User: My target is a response regulator receiver protein from Pleurocapsales: MVPIKLLLIDDNQDNIILIEVALQRNTNWTVLTASNAIEGITKAEVEIPDVILLDLIMPDLDGLTVYDILKNNSFTRTIPIIFITAMVSTKVLNELEATDVAGIITKPFNTVTLASDISKMCGWNWNIFEKKNRLKTWEICEDEKKTNNFNFRIVPFLI

My starting nanobody is: QVQLVESGGGLVQAGGSLRLSCAASGSIGRIIIMGWYRQAPGKQREVVATSLNAGYTDYADSVKGRFTISRDNDKNTVDLQMNNLKPEDTADYYCRADVRISRRSVETYWGQGTQVTVSS

Computed backbone of the complex, before any changes:
Amino acid sequence: MVPIKLLLIDDNQDNIILIEVALQRNTNWTVLTASNAIEGITKAEVEIPDVILLDLIMPDLDGLTVYDILKNNSFTRTIPIIFITAMVSTKVLNELEATDVAGIITKPFNTVTLASDISKMCGWNWNIFEKKNRLKTWEICEDEKKTNNFNFRIVPFLI
Amino acid sequence: QVQLVESGGGLVQAGGSLRLSCAASGSIGRIIIMGWYRQAPGKQREVVATSLNAGYTDYADSVKGRFTISRDNDKNTVDLQMNNLKPEDTADYYCRADVRISRRSVETYWGQGTQVTVSS
């Protein structure tokens, strides 16, 4: 069973450690990290993660430019991107809403719910003990639209 | 459209040096990133070195201290000085540029490649 591969792109080492610990304590996910935009773009293209957490402010390139680069590349354009940001003005929020991002996480965030929040934004199966249903997320979401879009349900895979 | 043309590849003995050059031409917007990638036979393409418009550079661990990337924004060129070459540096080397065409449009361009062979 292959765990979820998450790439975190954030230049703040304290944020990197916090997110790594939160995800590793609550999941079996593989957490890849990049401390700058160039490293992040390179790792995204080589590793093809299942999700990218992307900081907006970095010393080499801003996160919106990184988003644009990744969405232009045919190998990375389908990877869900979640922005992480400390504080946002209305202007910044409007820029983010013009993107096709999977979600936005504001700092500080809830470390206990971080994995489930990411999973919800990506449309994944909520059950962190089973990850083989990720490719069927659209089927699960369609089945649950009538009842509750905020909580995904575990659907047994019967072929 | 942007075209990238590489030059400077060839055969060199281990411990030797080569300098690769890449020139961008065509309908040029703002070039954000220029860099060098390589692909050895039977291996995946990997990043070698990249240079941002603001002068920020990054290198693969395997080439740090041996390779130097340099960029000339007036000529729209990026060069890779490769020193102390090793047989494992043998690969096709590709130039890459990421170019902002418009407000929300960044396009990636690749060169056709130049062969570097390092004999032992």
């Amino acid at each position: 069973m292959v765990p979820i591969k998450l790439l975190l792109i954030d230049d703040n080492q304290d944020n990197i450690i916090l997110i790594e610990v939160a995800l590793q304590r609550n999941t079996n996910w593989t957490v890849l990290t990049a401390s700058n935009a160039i490293e992040g773009i390179t790792k995204a293209e080589v590793e093809i993660p299942d999700v990218i957490l992307l900081d907006l402010i970095m010393p080499d390139l801003d996160g919106l430019t990184v988003y644009d680069i990744l969405k232009n590349n045919s190998f990375t354009r389908t990877i869900p991107i979640i922005f992480i940001t400390a504080m946002v003005s209305t202007k910044v929020l409007n820029e983010l809403e013009a993107t096709d991002v999977a979600g936005i996480i504001t700092k500080p965030f809830n470390t206990v719910t971080l994995a489930s929040d990411i999973s919800k934004m990506c449309g994944w199966n909520w059950n962190i003990f089973e990850k083989k249903n990720r490719l069927k997320t659209w089927e699960i979401c369609e089945d649950e639209k009538k009842t509750n879009n905020f909580n995904f349900r575990i659907v047994p895979f019967l072929i | 459209q942007v075209q990238l043309v590489e030059s400077g590849g060839g055969l060199v003995q281990a411990g030797g040096s080569l300098r690769l050059s890449c020139a961008a031409s065509g309908s040029i917007g703002r070039i954000i990133i220029m860099g060098w990638y390589r692909q050895a036979p039977g291996k995946q393409r990997e990043v070698v070195a990249t240079s941002l418009n603001a002068g920020y550079t990054d290198y693969a661990d395997s080439v740090k201290g041996r390779f130097t990337i340099s960029r000339d924004n007036d000529k729209n060129t990026v060069d890779l000085q490769m020193n102390n070459l090793k047989p494992e540096d043998t690969a096709d080397y590709y130039c890459r540029a990421d170019v902002r065409i418009s407000r929300r449009s960044v396009e990636t361009y690749w060169g056709q490649g130049t062969q570097v062979t390092v004999s032992s």

How does it sit on the target?

Reply: Every structure and outcome here is a computed prediction, with nothing measured in a lab. Numbering runs sequentially along each chain, not by an antibody scheme.

The nanobody's CDR1 and CDR2 gather around the target's hydrophobic Ile38 and Leu61, while framework Val47 rests against target Thr42. CDR3 supplies positive charge: Arg96 pairs with the target's Glu45, Arg100 and Arg104 with its Asp68, and Arg103 with its Glu95. This design is the first template, and any mutant that improves on the template replaces it.

User: CDR3 Val106 lies against target Asp68 and Ile69, with a backbone hydrogen bond to Asn72. What does V106F do?

Reply: The mutant is predicted to bind more weakly. Phe106 touches the same residues plus target Thr65, but the hydrogen bond goes, as do binder Arg100's salt bridge and binder Ile32's contact with Thr65. The bulky ring probably displaces its neighbours, so valine stays.

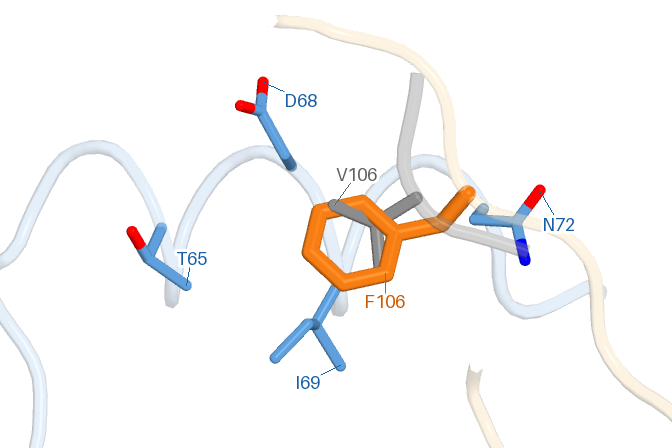
V106F beside target Thr65, Asp68, Ile69 and Asn72, with the old side chain gray, the new one orange and target residues blue. Throughout, dashed lines are the polar contacts of just the one model drawn; the description keeps to bonds found in a majority of the models.

User: What about R100P+V106A? It changes that same valine and binder Arg100, which hydrogen-bonds to target Thr65 and pairs with Asp68.

Reply: Together these swaps are expected to hurt badly, and neither is kept. The nanobody cannot be placed reliably, leaving its new contacts unknown. Proline removes a charge and constrains the loop, while alanine offers less packing surface. Either or both could be responsible.

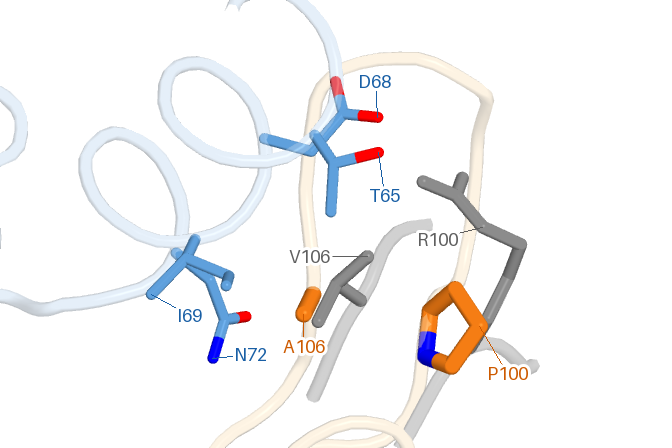
R100P+V106A laid onto the template's pose, with target Thr65, Asp68, Ile69 and Asn72.

User: In CDR2, Asp58 sits against target Ile38. How does D58Y fare?

Reply: This mutant is predicted to bind more tightly and becomes the template. Tyr58 still meets Ile38, and binder Ile33 now joins it there. An aromatic ring plausibly suits that hydrophobic side chain better than a carboxylate does, especially on such an acidic face.

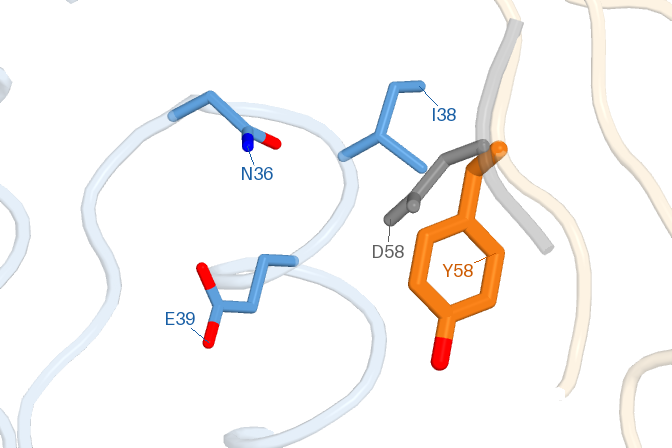
D58Y with target Asn36, Ile38 and Glu39.

User: Binder Arg104 forms a salt bridge with target Asp68. What happens with R104K?

Reply: The swap is predicted to be harmful, so the template stands. Lys104 only grazes target Asp68, Asn72 and Ala98, and the bridge is gone. Positive charge alone seems insufficient; arginine's reach and broad guanidinium group probably matter.

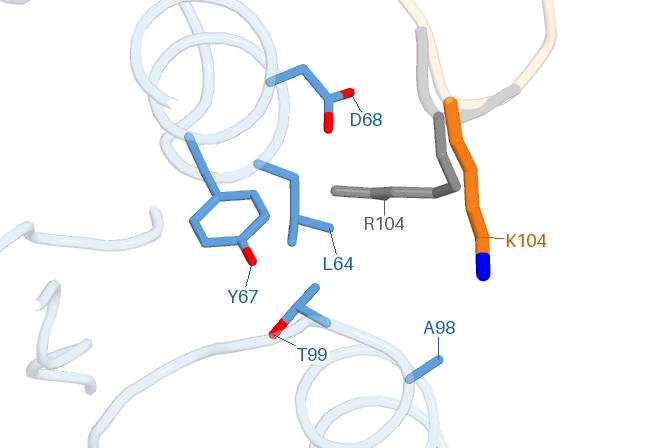
R104K among target Leu64, Tyr67, Asp68, Ala98 and Thr99.

User: And R96Y, at the CDR3 arginine that pairs with target Glu45?

Reply: It is expected to hurt and is dropped. Tyr96 finds no lasting partner. Framework Tyr37 picks up a hydrogen bond to Glu45 and binder Ile32 reaches target Ile69, but binder Ile33 leaves target Ile38. The new contacts apparently cannot make up for the lost charge pair.

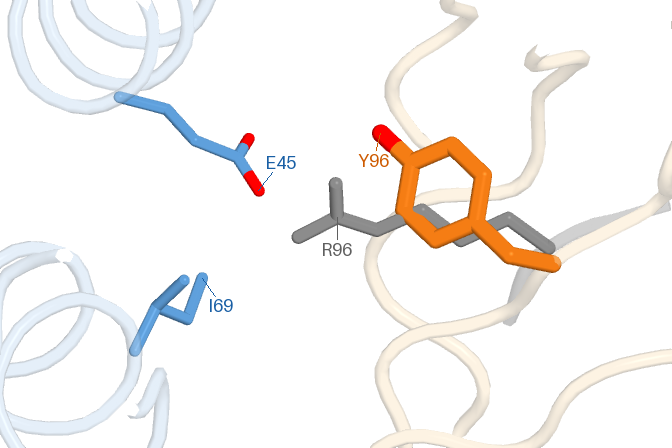
R96Y with target Glu45 and Ile69.

User: Back at binder Arg104, the partner of target Asp68, what does R104E do?

Reply: That mutant is predicted to bind more weakly and is set aside. Glu104 hardly meets Asp68, though binder Ile33 gains contact with target Leu61. Losing the salt bridge is the likely cost, as with lysine, and repulsion between the acids may contribute.

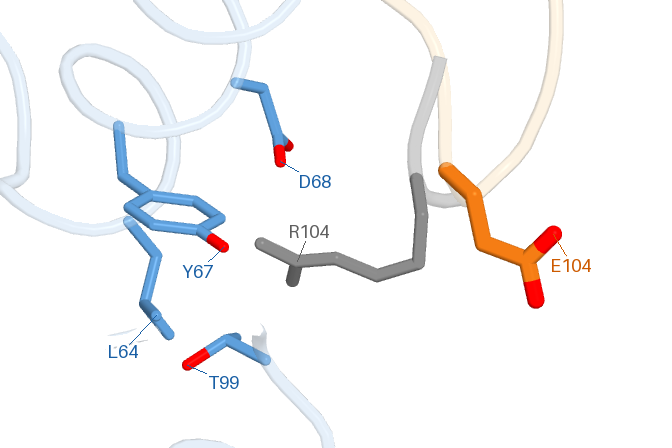
R104E among target Leu64, Tyr67, Asp68 and Thr99.

User: CDR2 Tyr56 covers target Pro59 and Asp60 and hydrogen-bonds to the Pro59 backbone. What about Y56V?

Reply: The swap is predicted to be harmless but brings no gain, so tyrosine stays. Val56 merely brushes Asp60. Elsewhere, binder Tyr37 hydrogen-bonds to target Thr42, and binder Ile33 and Gln44 meet target Leu61 and Val46, respectively. These contacts may offset the loss, or the ring may contribute little.

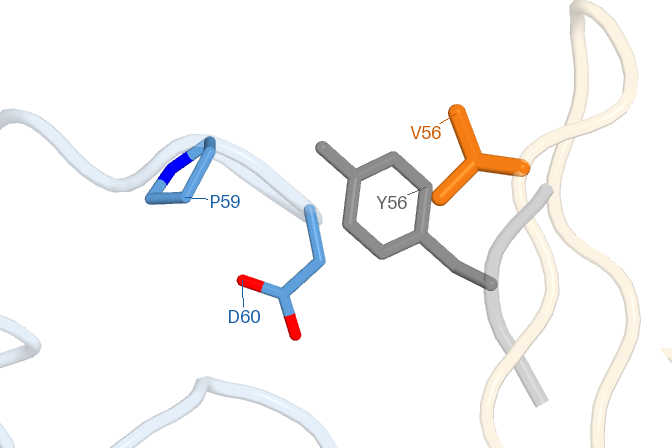
Y56V beside target Pro59 and Asp60.

User: How does R104N compare, with asparagine replacing the binder arginine that bridges to target Asp68?

Reply: It is predicted to be harmful, and arginine is retained. The short, neutral Asn104 makes only glancing contact with Asp68. Positive, negative and neutral replacements all lose the bridge, which suggests that the site depends on arginine's shape as well as its charge.

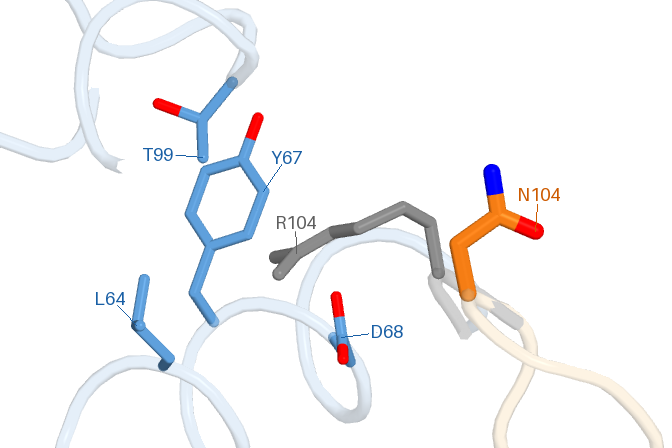
R104N among target Leu64, Tyr67, Asp68 and Thr99.

User: The template's Tyr58 rests on target Ile38. What does Y58R do?

Reply: The mutant is predicted to bind more weakly, so Tyr58 remains. Arg58 leaves Ile38 to touch target Asn36 and form a salt bridge with Asp60, while binder Asp98 meets target Ile69. Aromatic packing seems to be worth more here than an extra charge pair.

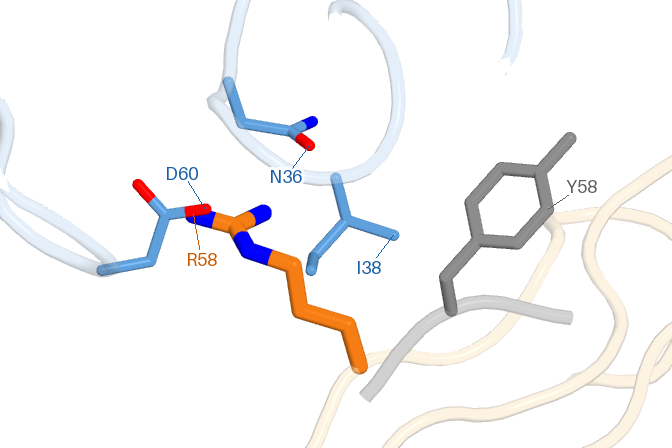
Y58R with target Asn36, Ile38 and Asp60.

User: CDR3 Thr108 has no consistent contact with the target. What about T108Q?

Reply: This swap is expected to help, and it joins Tyr58 in the template. Gln108 lightly touches target Glu45 and Asn73, and binder Tyr58 gains contact with target Thr42. The longer polar side chain may reach the edge of the site better, though such faint contacts are only a partial explanation.

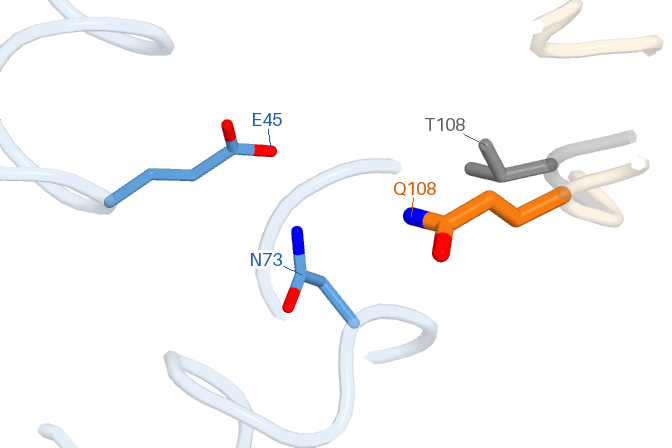
T108Q with target Glu45 and Asn73.

User: CDR1 Ile32 nestles against target Leu61 and Thr65. What happens with I32A?

Reply: The mutant is predicted to bind far more weakly and is discarded. Ala32 no longer keeps hold of any target residue. Trimming isoleucine to a methyl group probably leaves a gap over Leu61, in a hydrophobic part of the interface.

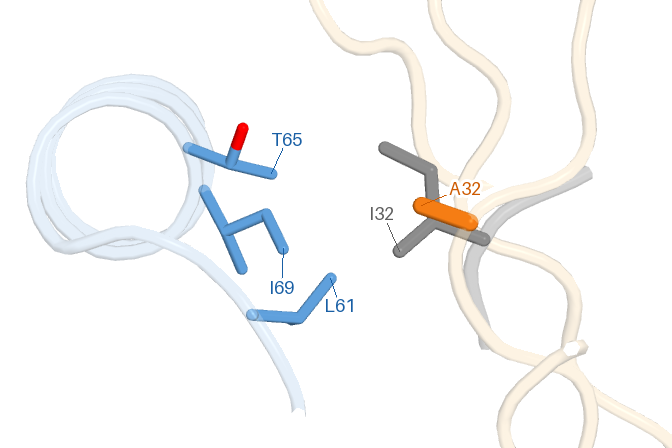
I32A with target Leu61, Thr65 and Ile69.

User: Neither CDR1 Arg30 nor CDR2 Gly55 stays in touch with the target. How does R30N+G55D fare?

Reply: The pair is predicted to be helpful, and both swaps enter the template. Asn30 and Asp55 also lack stable target contacts. Elsewhere, binder Thr50 gains a hydrogen bond to target Thr42, and binder Tyr56 and Arg104 add packing against target Asn36 and Asp68, respectively. Binder Ile32 and Arg100 both let go of target Thr65. The loops may settle differently, but the contacts give no direct explanation, and neither swap can take the credit alone.

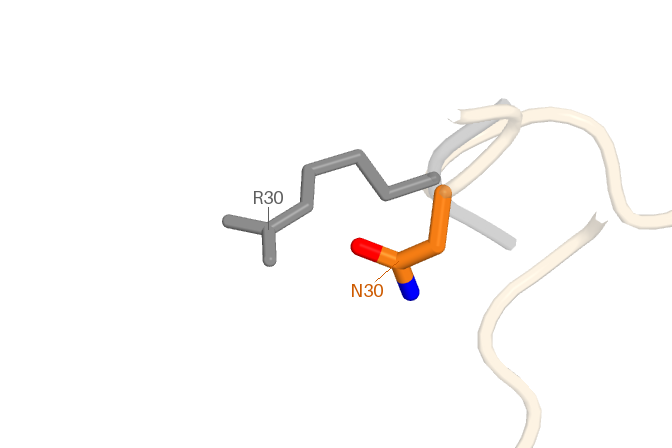
R30N, with the old binder laid onto the new pose and no target residue near enough to draw.

User: CDR3 Asp98 just skims target Ile69. What does D98N do?

Reply: Predicted binding is about the same, so the template is unchanged. Asn98 skims Ile69 too. Binder Arg100 regains its hydrogen bond to target Thr65, while binder Ile32, Ile33 and Arg104 lose packing against target Ile69, Ile41 and Asp68, respectively. The charge at position 98 appears to matter little.

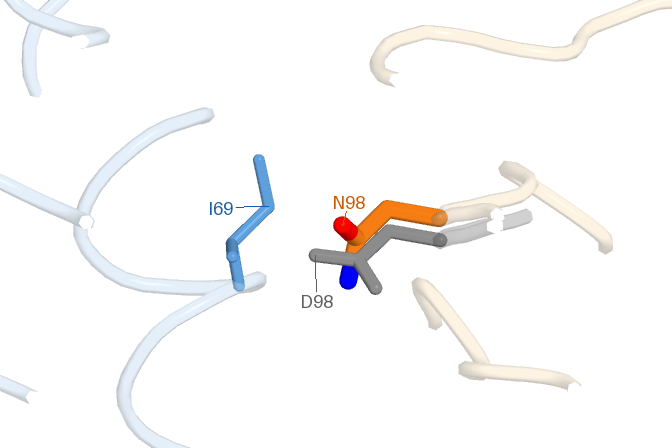
D98N beside target Ile69.

User: And G29S+D98N, pairing that swap near target Ile69 with one at CDR1 Gly29, which has no regular target partner?

Reply: The combination is predicted to be harmless, with no advantage to carry forward. Ser29 stays off the interface, and Asn98 grazes Ile69. The shifts seen with D98N recur, along with hydrogen bonds to target Asn72 from binder Glu107 and the Val106 backbone. Such bonds may do little more than replace bonds to water.

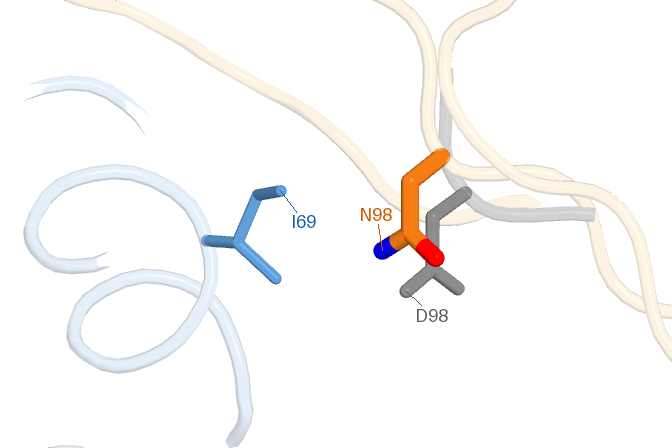
The D98N swap of G29S+D98N, beside target Ile69.

User: What about G29S alone, at that same noncontacting glycine?

Reply: It is expected to make no real difference, and glycine stays. Ser29 again finds no firm partner, although binder Arg100 recovers its hydrogen bond to target Thr65. The position probably tolerates serine because it lies outside the contact surface.

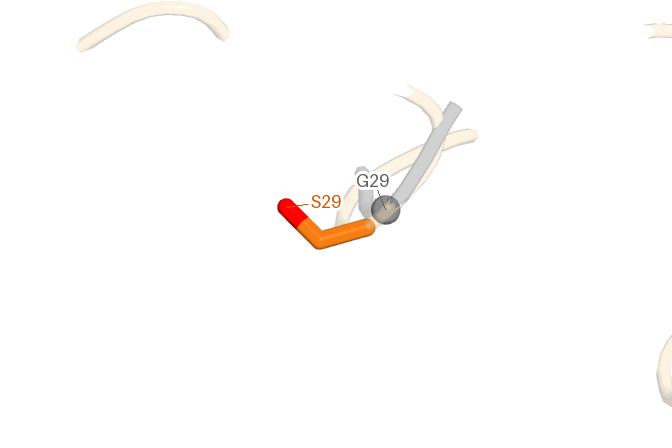
G29S, with no target residue close enough to draw.

User: In the template, Ile33 touches target Ile38 and Ile41, and Tyr58 now lies against target Glu39 and Thr42. What does I33A+Y58F do?

Reply: This mutant is predicted to bind more weakly and is not adopted. Ala33 retains only a faint contact with Ile38. Phe58 keeps tyrosine's partners and adds target Lys43, and binder Arg100 again bonds to target Thr65. Lost hydrophobic bulk at position 33 is a plausible cause, but its effect cannot be separated from that of removing tyrosine's hydroxyl.

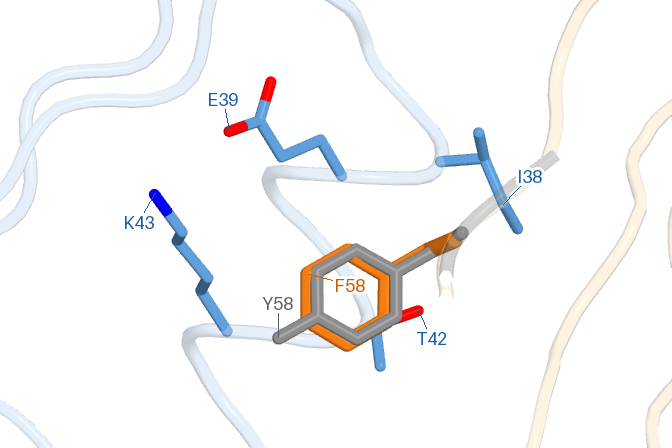
The Y58F swap of I33A+Y58F, with target Ile38, Glu39, Thr42 and Lys43.

User: Which design comes out best overall?

Reply: The template carrying R30N+G55D+D58Y+T108Q is predicted to bind far more tightly than the start, and its interface is modelled with confidence. Its sequence is: QVQLVESGGGLVQAGGSLRLSCAASGSIGNIIIMGWYRQAPGKQREVVATSLNADYTYYADSVKGRFTISRDNDKNTVDLQMNNLKPEDTADYYCRADVRISRRSVEQYWGQGTQVTVSS

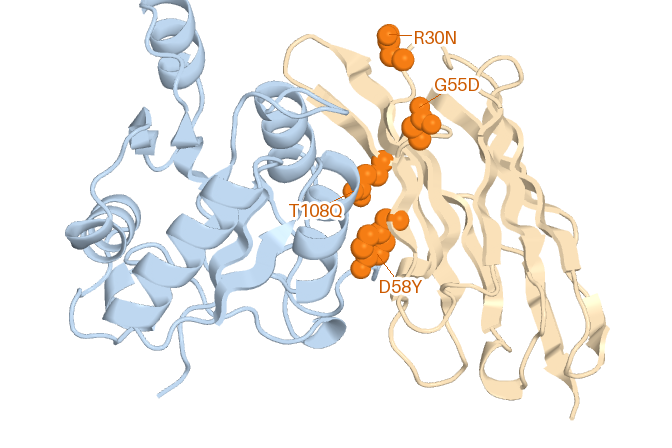
The whole final complex, with the target pale blue, the binder pale orange and side chains that differ from the start as orange spheres.

User: What does this target want from a binder?

Reply: The predictions favor hydrophobic cover for its nonpolar patch and well-placed arginines for its acids. Binder Ile32, against target Leu61 and Ile69, is especially costly to shrink. Binder Ile33 covers target Ile38 and Ile41 and probably needs its bulk too. At binder position 58, beside target Glu39 and Thr42, tyrosine is preferred to aspartate or arginine, while at 106 valine fits target Asp68 and Ile69 better than phenylalanine does.

In CDR3, the favored pairings are Arg96 with target Glu45 and Arg104 with target Asp68, where even lysine falls short. Binder Arg100 also pairs with Asp68, though its own contribution is not isolated. Around the binder's rim, the predictions favor Gln108 near target Asn73, and Asn30 together with Asp55, while positions 29, 56 and 98 tolerate the swaps tried.

They argue against trimming the CDR1 isoleucines, crowding position 106, replacing the arginines that hold target Glu45 and Asp68, or trading the ring at position 58 for another salt bridge.